# Designing a minibinder for the STAP-2 PH domain

The starting design is a helical minibinder of 87 residues, and the model cannot settle on how it sits against its target, the PH domain of mouse signal-transducing adaptor protein 2 (STAP-2). All structures and binding outcomes here come from computation rather than measurement.

Target sequence: HYYESFLEKKGPCDQDYRKFWAGLQGLAICFYNSNRDLQPLEKLDLRLFSKLRDEALLGSSRDTAYHFSLVLRDQEVKFKVESLESCEMWKGFILTVVELR

Starting design: EEGDTIEALGVWATIRKKAFAAKTEKEFEEAAKELIGIVDGLSPKLKRLMKRNLENIYGLFEPKAGKPEYHWPLRIVEALLELLNSQ

Co-folded model of the target and the binder:
Amino acid sequence: HYYESFLEKKGPCDQDYRKFWAGLQGLAICFYNSNRDLQPLEKLDLRLFSKLRDEALLGSSRDTAYHFSLVLRDQEVKFKVESLESCEMWKGFILTVVELR
Amino acid sequence: EEGDTIEALGVWATIRKKAFAAKTEKEFEEAAKELIGIVDGLSPKLKRLMKRNLENIYGLFEPKAGKPEYHWPLRIVEALLELLNSQ
């Protein structure tokens, strides 16, 4: 994987965030139940990338999480990350690989 | 082209690490000088990629300029874009 970490994800049909081990490889993000699993539970196809959004530009609450989302074709998948470093690494790496597609 | 992707990701990781480590103007100046040297040494293809990436990142950072954790990273992105726009 080019980058990997724990990452919380909420797809368009999900009610809440679920934590995965996530890895970026080629033009896909693979989501695993644990960092020891070899078979992904889910893959997001970045060939469908439309845009990346930063969430939570407003609000007075001191959220301990950092948010971004991906628009893939017509569906928005939302992410939550516990560290600023990991959040910015995911965003930067995703933008880099989609620019090279 | 996988080699280009790996190099671009390494350069971006370096930019992110140094930009978010800066906490003072002196640290910003040192980080900016180092990052300018790295970016200026890239191939023309990678410079165009980095310019597009930095433009996208600037668009994500600029609305957050009032937050302290984005103050120095935003200034570093601006300095790198100024370099690339001059070429």

Each step makes a variant of the best design so far, called the incumbent, and is judged against it. A change carries forward only if its variant becomes the new incumbent.

Step 1. Y to E at position 70, in the binder's fourth helix, is predicted to diminish binding. A broad aromatic ring gives way to a negatively charged side chain. Neither version has a reliable placement on the target, so contacts cannot explain the difference, and the starting design stays.

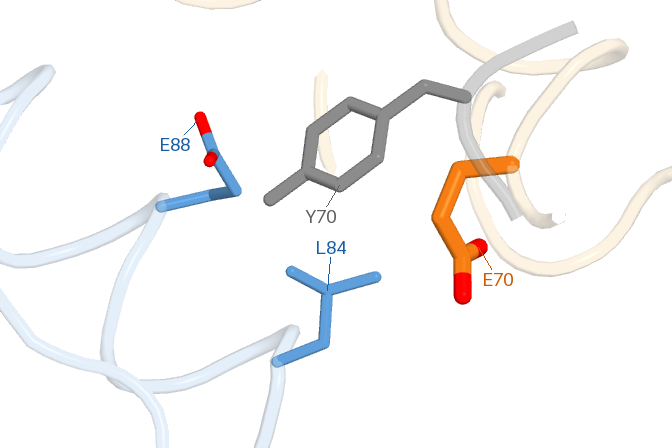
Y to E at binder position 70 near target L84 and E88, with the old side chain in gray, the new one in orange and target residues in blue. Dashes in these pictures mark polar contacts in a single prediction; the text follows the consensus of the predictions, so the two can differ.

Step 2. E to R at position 55, in the third helix, leaves the design about as likely to bind, by the model. The arginine makes no lasting contact with the target, which may be why reversing the charge matters so little. The change is not kept.

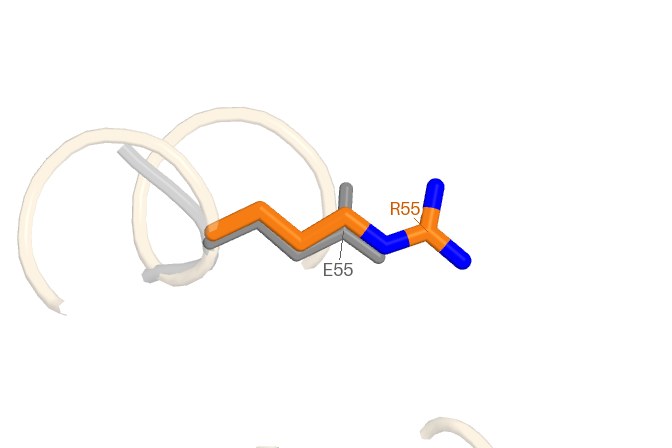
E to R at binder position 55, with no target residue near enough to show.

Step 3. Also in the third helix, N to D at position 53 is computed to be unfavorable. Aspartate has nearly the shape of asparagine, but it is charged and lacks the amide's hydrogen bond donor. Either difference could matter, though there is no dependable pose to check this against. N53 stays.

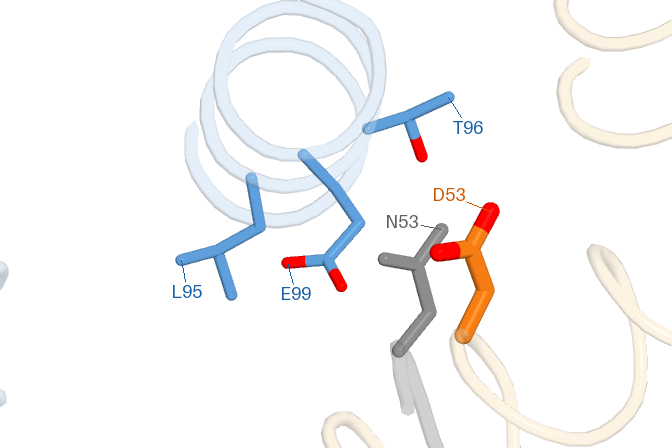
N to D at binder position 53, with target L95, T96 and E99.

Step 4. Changing E to R at position 2, at the start of the first helix, is computed to be roughly neutral. The new side chain finds no steady partner on the target, and the starting design remains the incumbent.

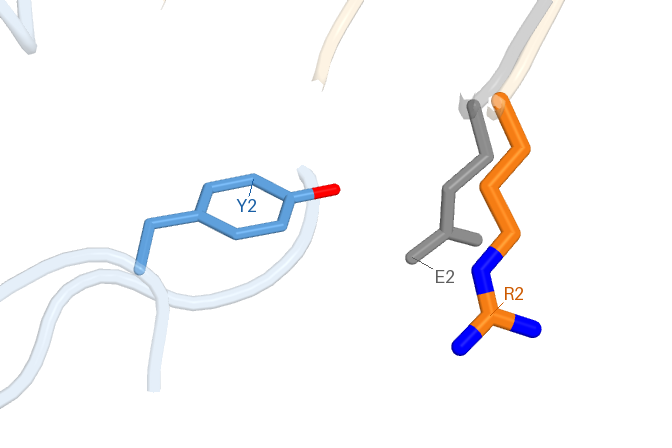
E to R at binder position 2, beside target Y2.

Step 5. With L to K at position 9, in the first helix, the design is less likely to bind, by the model. Lysine puts a charge on a previously hydrophobic position, which would be costly if it has to be buried. That is only an inference, since both poses are uncertain. The leucine is retained.

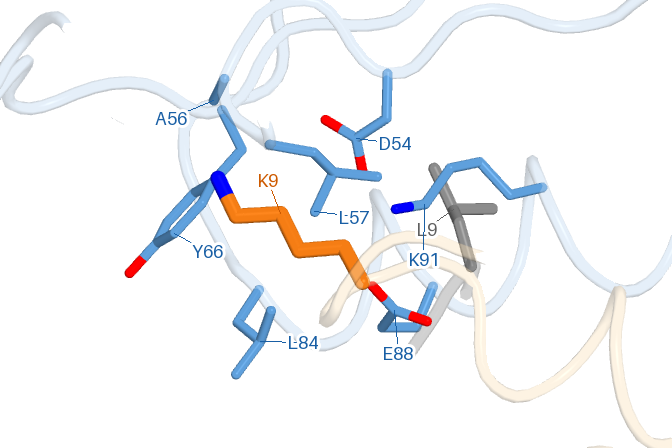
L to K at binder position 9, with the old binder overlaid on the new pose near target residues including D54, Y66, L84, E88 and K91.

Step 6. Y to R at position 70 is predicted to diminish binding, and the incumbent holds. Again there are no trustworthy contacts to compare. Both a positive and a negative replacement fare worse than tyrosine, hinting that the ring itself is useful.

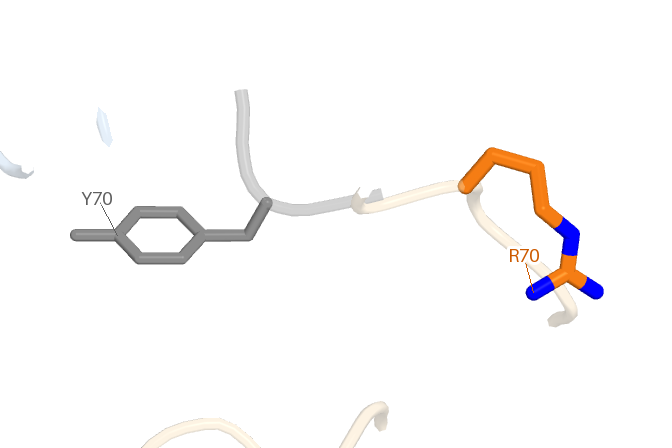
Y to R at binder position 70, with the old binder overlaid on the new pose and no target residue within drawing range.

Step 7. E to S at position 1, in the loop at the binder's N terminus, is predicted to boost binding. The model can now place the binder on the target, yet the serine has no consistent contact there, so contacts do not account for the gain. This variant becomes the incumbent.

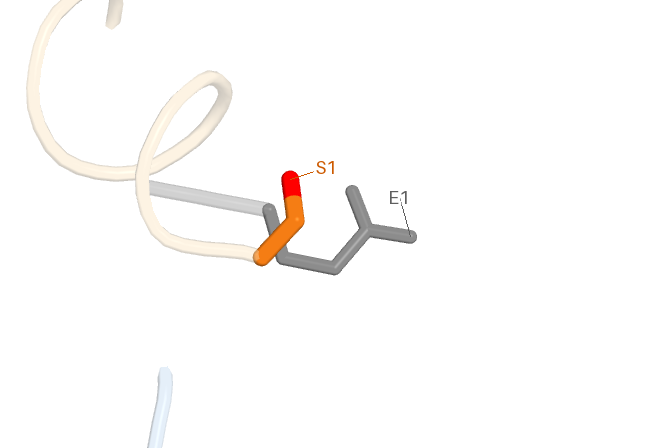
E to S at binder position 1, with no target residue close enough to appear.

Step 8. In the third helix, L to E at position 60 is computed to be unfavorable. The incumbent's leucine rests against L52 on a strand of the target, a pairing of two hydrophobic side chains. Glutamate is probably a poor partner for that surface, and the pose becomes uncertain. The change is dropped.

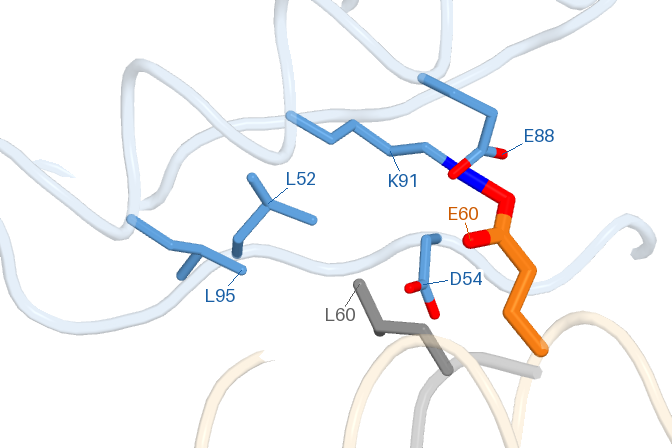
L to E at binder position 60, among target L52, D54, E88, K91 and L95.

Step 9. R to G at position 52 makes the design less likely to bind, by the model. From the third helix, the arginine lies against target E99 and forms a salt bridge with it, whereas the glycine variant has no clear placement. Glycine removes the whole side chain and tends to loosen helices, and either effect could be responsible. The incumbent stands.

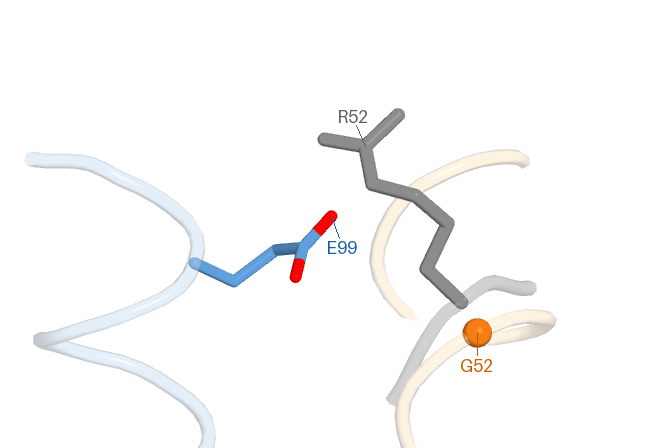
R to G at binder position 52, next to target E99.

Step 10. L to H at position 60 is predicted to diminish binding sharply. The leucine's contact with target L52 gives way to an unresolved pose. Histidine and glutamate differ in shape and charge, but both are more polar than leucine, which suggests that this position prefers a hydrophobic side chain. L60 stays.

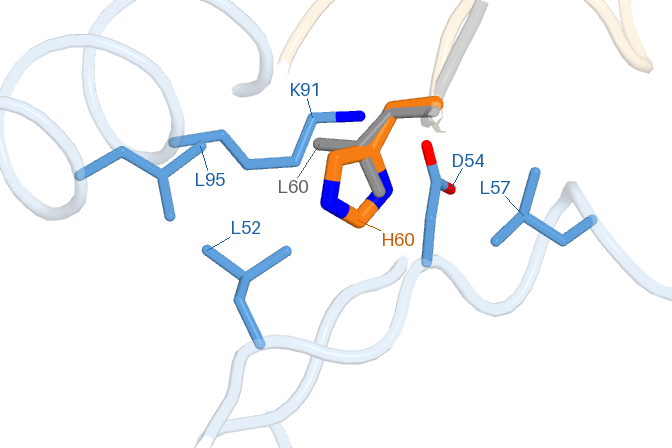
L to H at binder position 60, with target L52, D54, L57, K91 and L95.

Step 11. Two changes in the first helix, E to K at position 2 and D to A at position 4, are together computed to be unfavorable. In the incumbent, binder E2 leans on target Y2 and hydrogen bonds to it, while binder D4 only grazes target L100. With both acids replaced, the model loses a clear pose. The cost cannot be assigned to either change alone, and neither is kept.

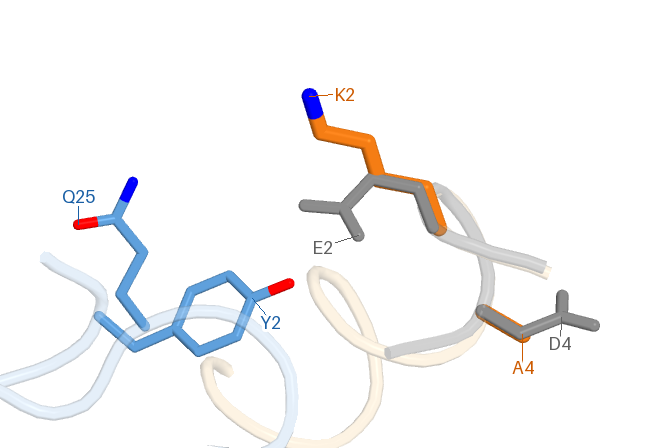
E to K at binder position 2 and D to A at position 4, with target Y2 and Q25.

Step 12. By the model, I to L at position 57 leaves the design less likely to bind. The isoleucine, in the third helix, sits against target L95, while the leucine variant cannot be placed reliably. The two residues share their size and hydrophobic character, so the different branching is a plausible cause. The incumbent is unchanged.

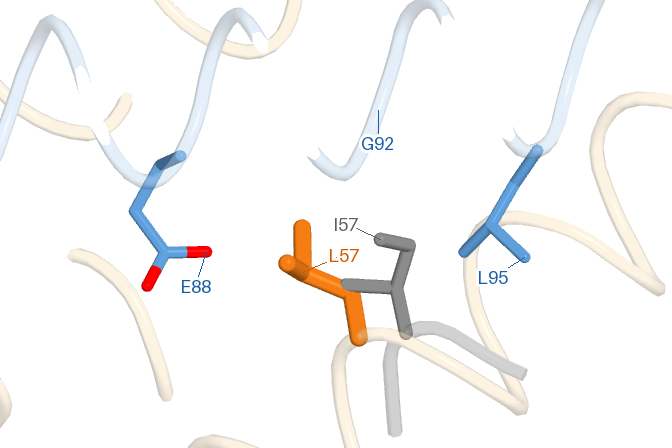
I to L at binder position 57, near target E88, G92 and L95.

Step 13. Pairing L to V at position 49 with R to N at position 52, both in the third helix, is predicted to boost binding. Valine keeps the leucine's packing against target E99 and L100. Asparagine still lies against E99, with a hydrogen bond replacing the salt bridge, so a positive charge seems dispensable here. Elsewhere, binder T5 loses touch with target L100, and binder K64 loses its salt bridge to target E88. Neither change can take the credit alone, and both enter the new incumbent.

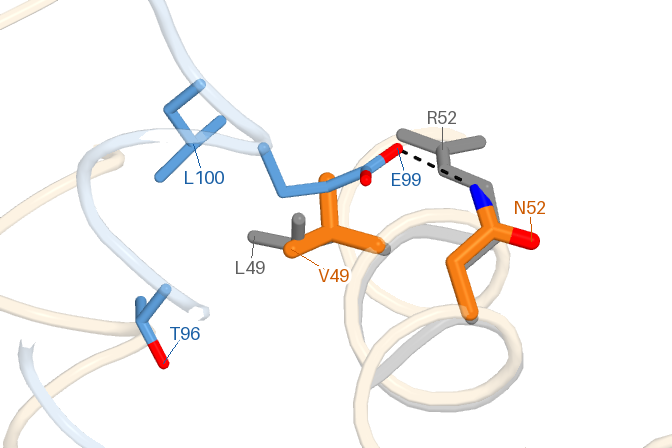
L to V at binder position 49 and R to N at position 52, with target T96, E99 and L100.

Step 14. L to I at position 9 is computed to be strongly unfavorable. The leucine nestles among target Y2, F93, T96 and V97, a largely hydrophobic patch, and with isoleucine no dependable pose remains. Isoleucine branches closer to the backbone and may not fit the same space. Taken with the lysine in step 5, this suggests that both shape and hydrophobicity matter. L9 is kept.

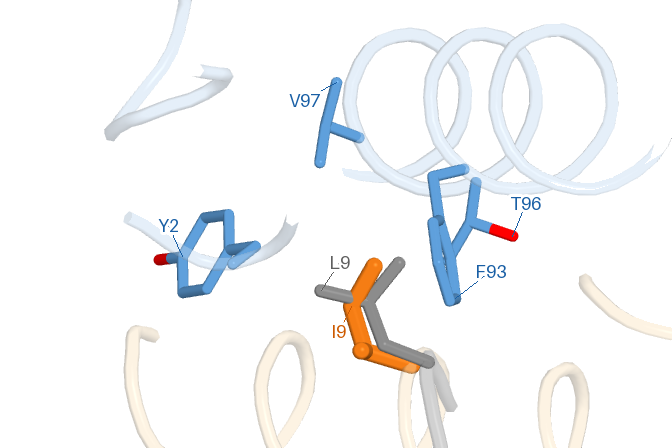
L to I at binder position 9, among target Y2, F93, T96 and V97.

Step 15. Changing Y to N at position 70 is predicted to diminish binding. Tyrosine rests on target L84 and hydrogen bonds to target E88, while asparagine, apparently too short, holds neither. Binder K45 and V49 gain contacts with target L100 and T96, respectively. However, binder E2 loses its packing with target Y2, binder F20 its packing with E88, and binder N52 its hydrogen bond to E99. The tyrosine stays.

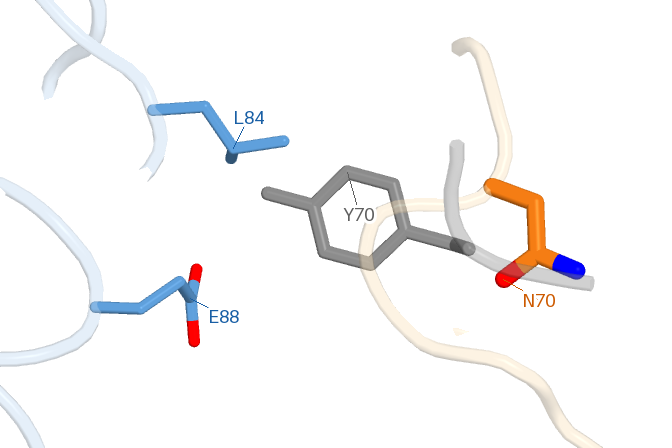
Y to N at binder position 70, beside target L84 and E88.

Step 16. E to R at position 2, now tried on the current incumbent, makes the design less likely to bind, by the model. Glutamate both packs against target Y2 and hydrogen bonds to it, whereas arginine merely brushes it. A new contact between binder P63 and target L57 does not appear to compensate. The same change is neutral in step 4, perhaps because that design has no settled contact to lose. It is not adopted.

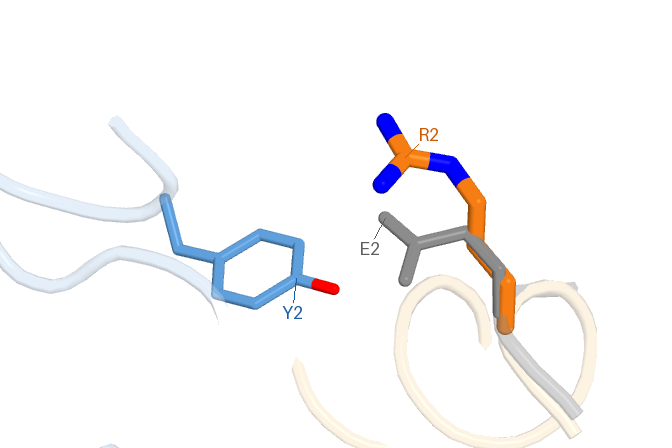
E to R at binder position 2, shown with target Y2.

Step 17. I to S at position 57 is computed to be favorable. Packing against target L95 is exchanged for a hydrogen bond to target E88. In the binder's first helix, W12 gains a hydrogen bond to the backbone of E88, R16 a salt bridge to its side chain, and F20 a contact with target E85. Meanwhile, binder E2 stops packing against target Y2, and binder N52 lets go of target E99. A small hydroxyl side chain may suit the surroundings of E88 better than isoleucine or leucine does. S57 joins the incumbent.

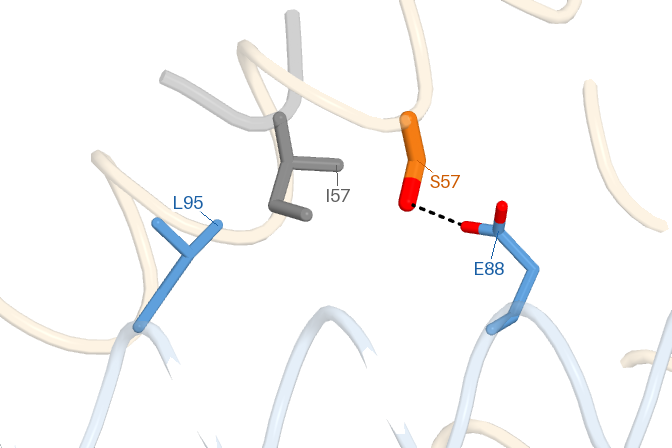
I to S at binder position 57, with target E88 and L95.

Step 18. R to V at position 16, in the first helix, is predicted to boost binding greatly. The arginine lies along target E88 and M89 and forms a salt bridge with E88. Valine gives up the bridge, keeps both packing contacts and adds one with target E85, while binder K17 comes to rest on M89. A compact side chain may let the two helices fit together more snugly than a long, flexible one does. The change is kept.

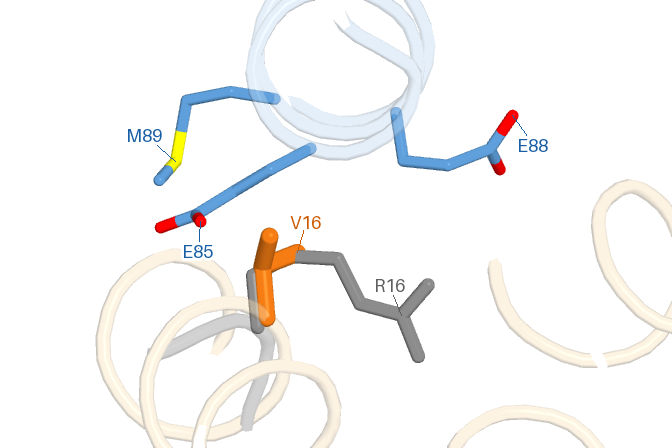
R to V at binder position 16, against target E85, E88 and M89.

The design from step 18 is the best of the series. It differs from the start by S1, V16, V49, N52 and S57. By the model it is far more likely to bind, and its interface is predicted with confidence.

Final design: SEGDTIEALGVWATIVKKAFAAKTEKEFEEAAKELIGIVDGLSPKLKRVMKNNLENSYGLFEPKAGKPEYHWPLRIVEALLELLNSQ

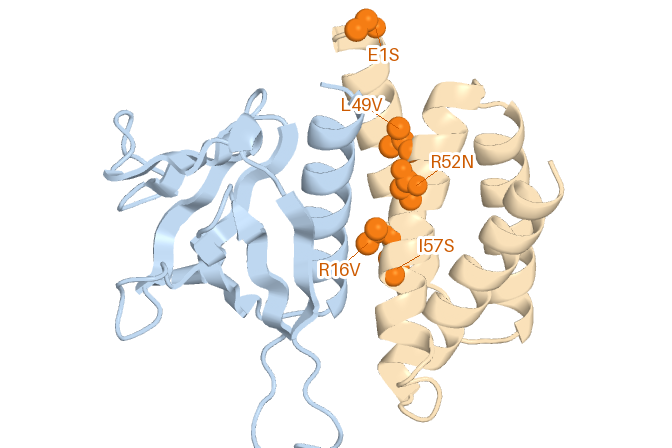
The whole final complex, with the target in pale blue, the binder in pale orange and the side chains that differ from the start as orange spheres.

What this target appears to want is a binder that covers its helical stretch from L84 to L100, here mainly with the first and third helices. On the first helix, the predictions favor leucine at position 9, fitted against target Y2, F93, T96 and V97. They also favor a compact valine over arginine at position 16, even beside the target's acidic E85 and E88. Binder W12 hydrogen bonds to the backbone of E88 and covers target G92 and F93. Binder T5, A13, K17 and F20 complete this face, though neither they nor W12 are tested by substitution.

On the third helix, the predictions favor small, neutral hydrogen bond donors at positions 53 and 57: asparagine for target T96 and the backbone of G92, and serine for target E88. Binder K45, L46 and V49 gather around target L100, with V49 supported only in combination with N52. Binder N56 meets target L95, and binder F61 meets target L84 and E88. Leucine is preferred at position 60, although its final neighbor is target D54, so the earlier hydrophobic pairing may not be the whole explanation. On the fourth helix, tyrosine is preferred at position 70, where it reaches target L84.

The predictions argue against charged or more polar replacements at binder positions 9, 60 and 70, aspartate at 53, glycine at 52, and arginine at 2 when glutamate there engages the target. They also warn against treating leucine and isoleucine as interchangeable. Overall, they favor closely fitting side chains and well-placed hydrogen bonds over keeping every salt bridge.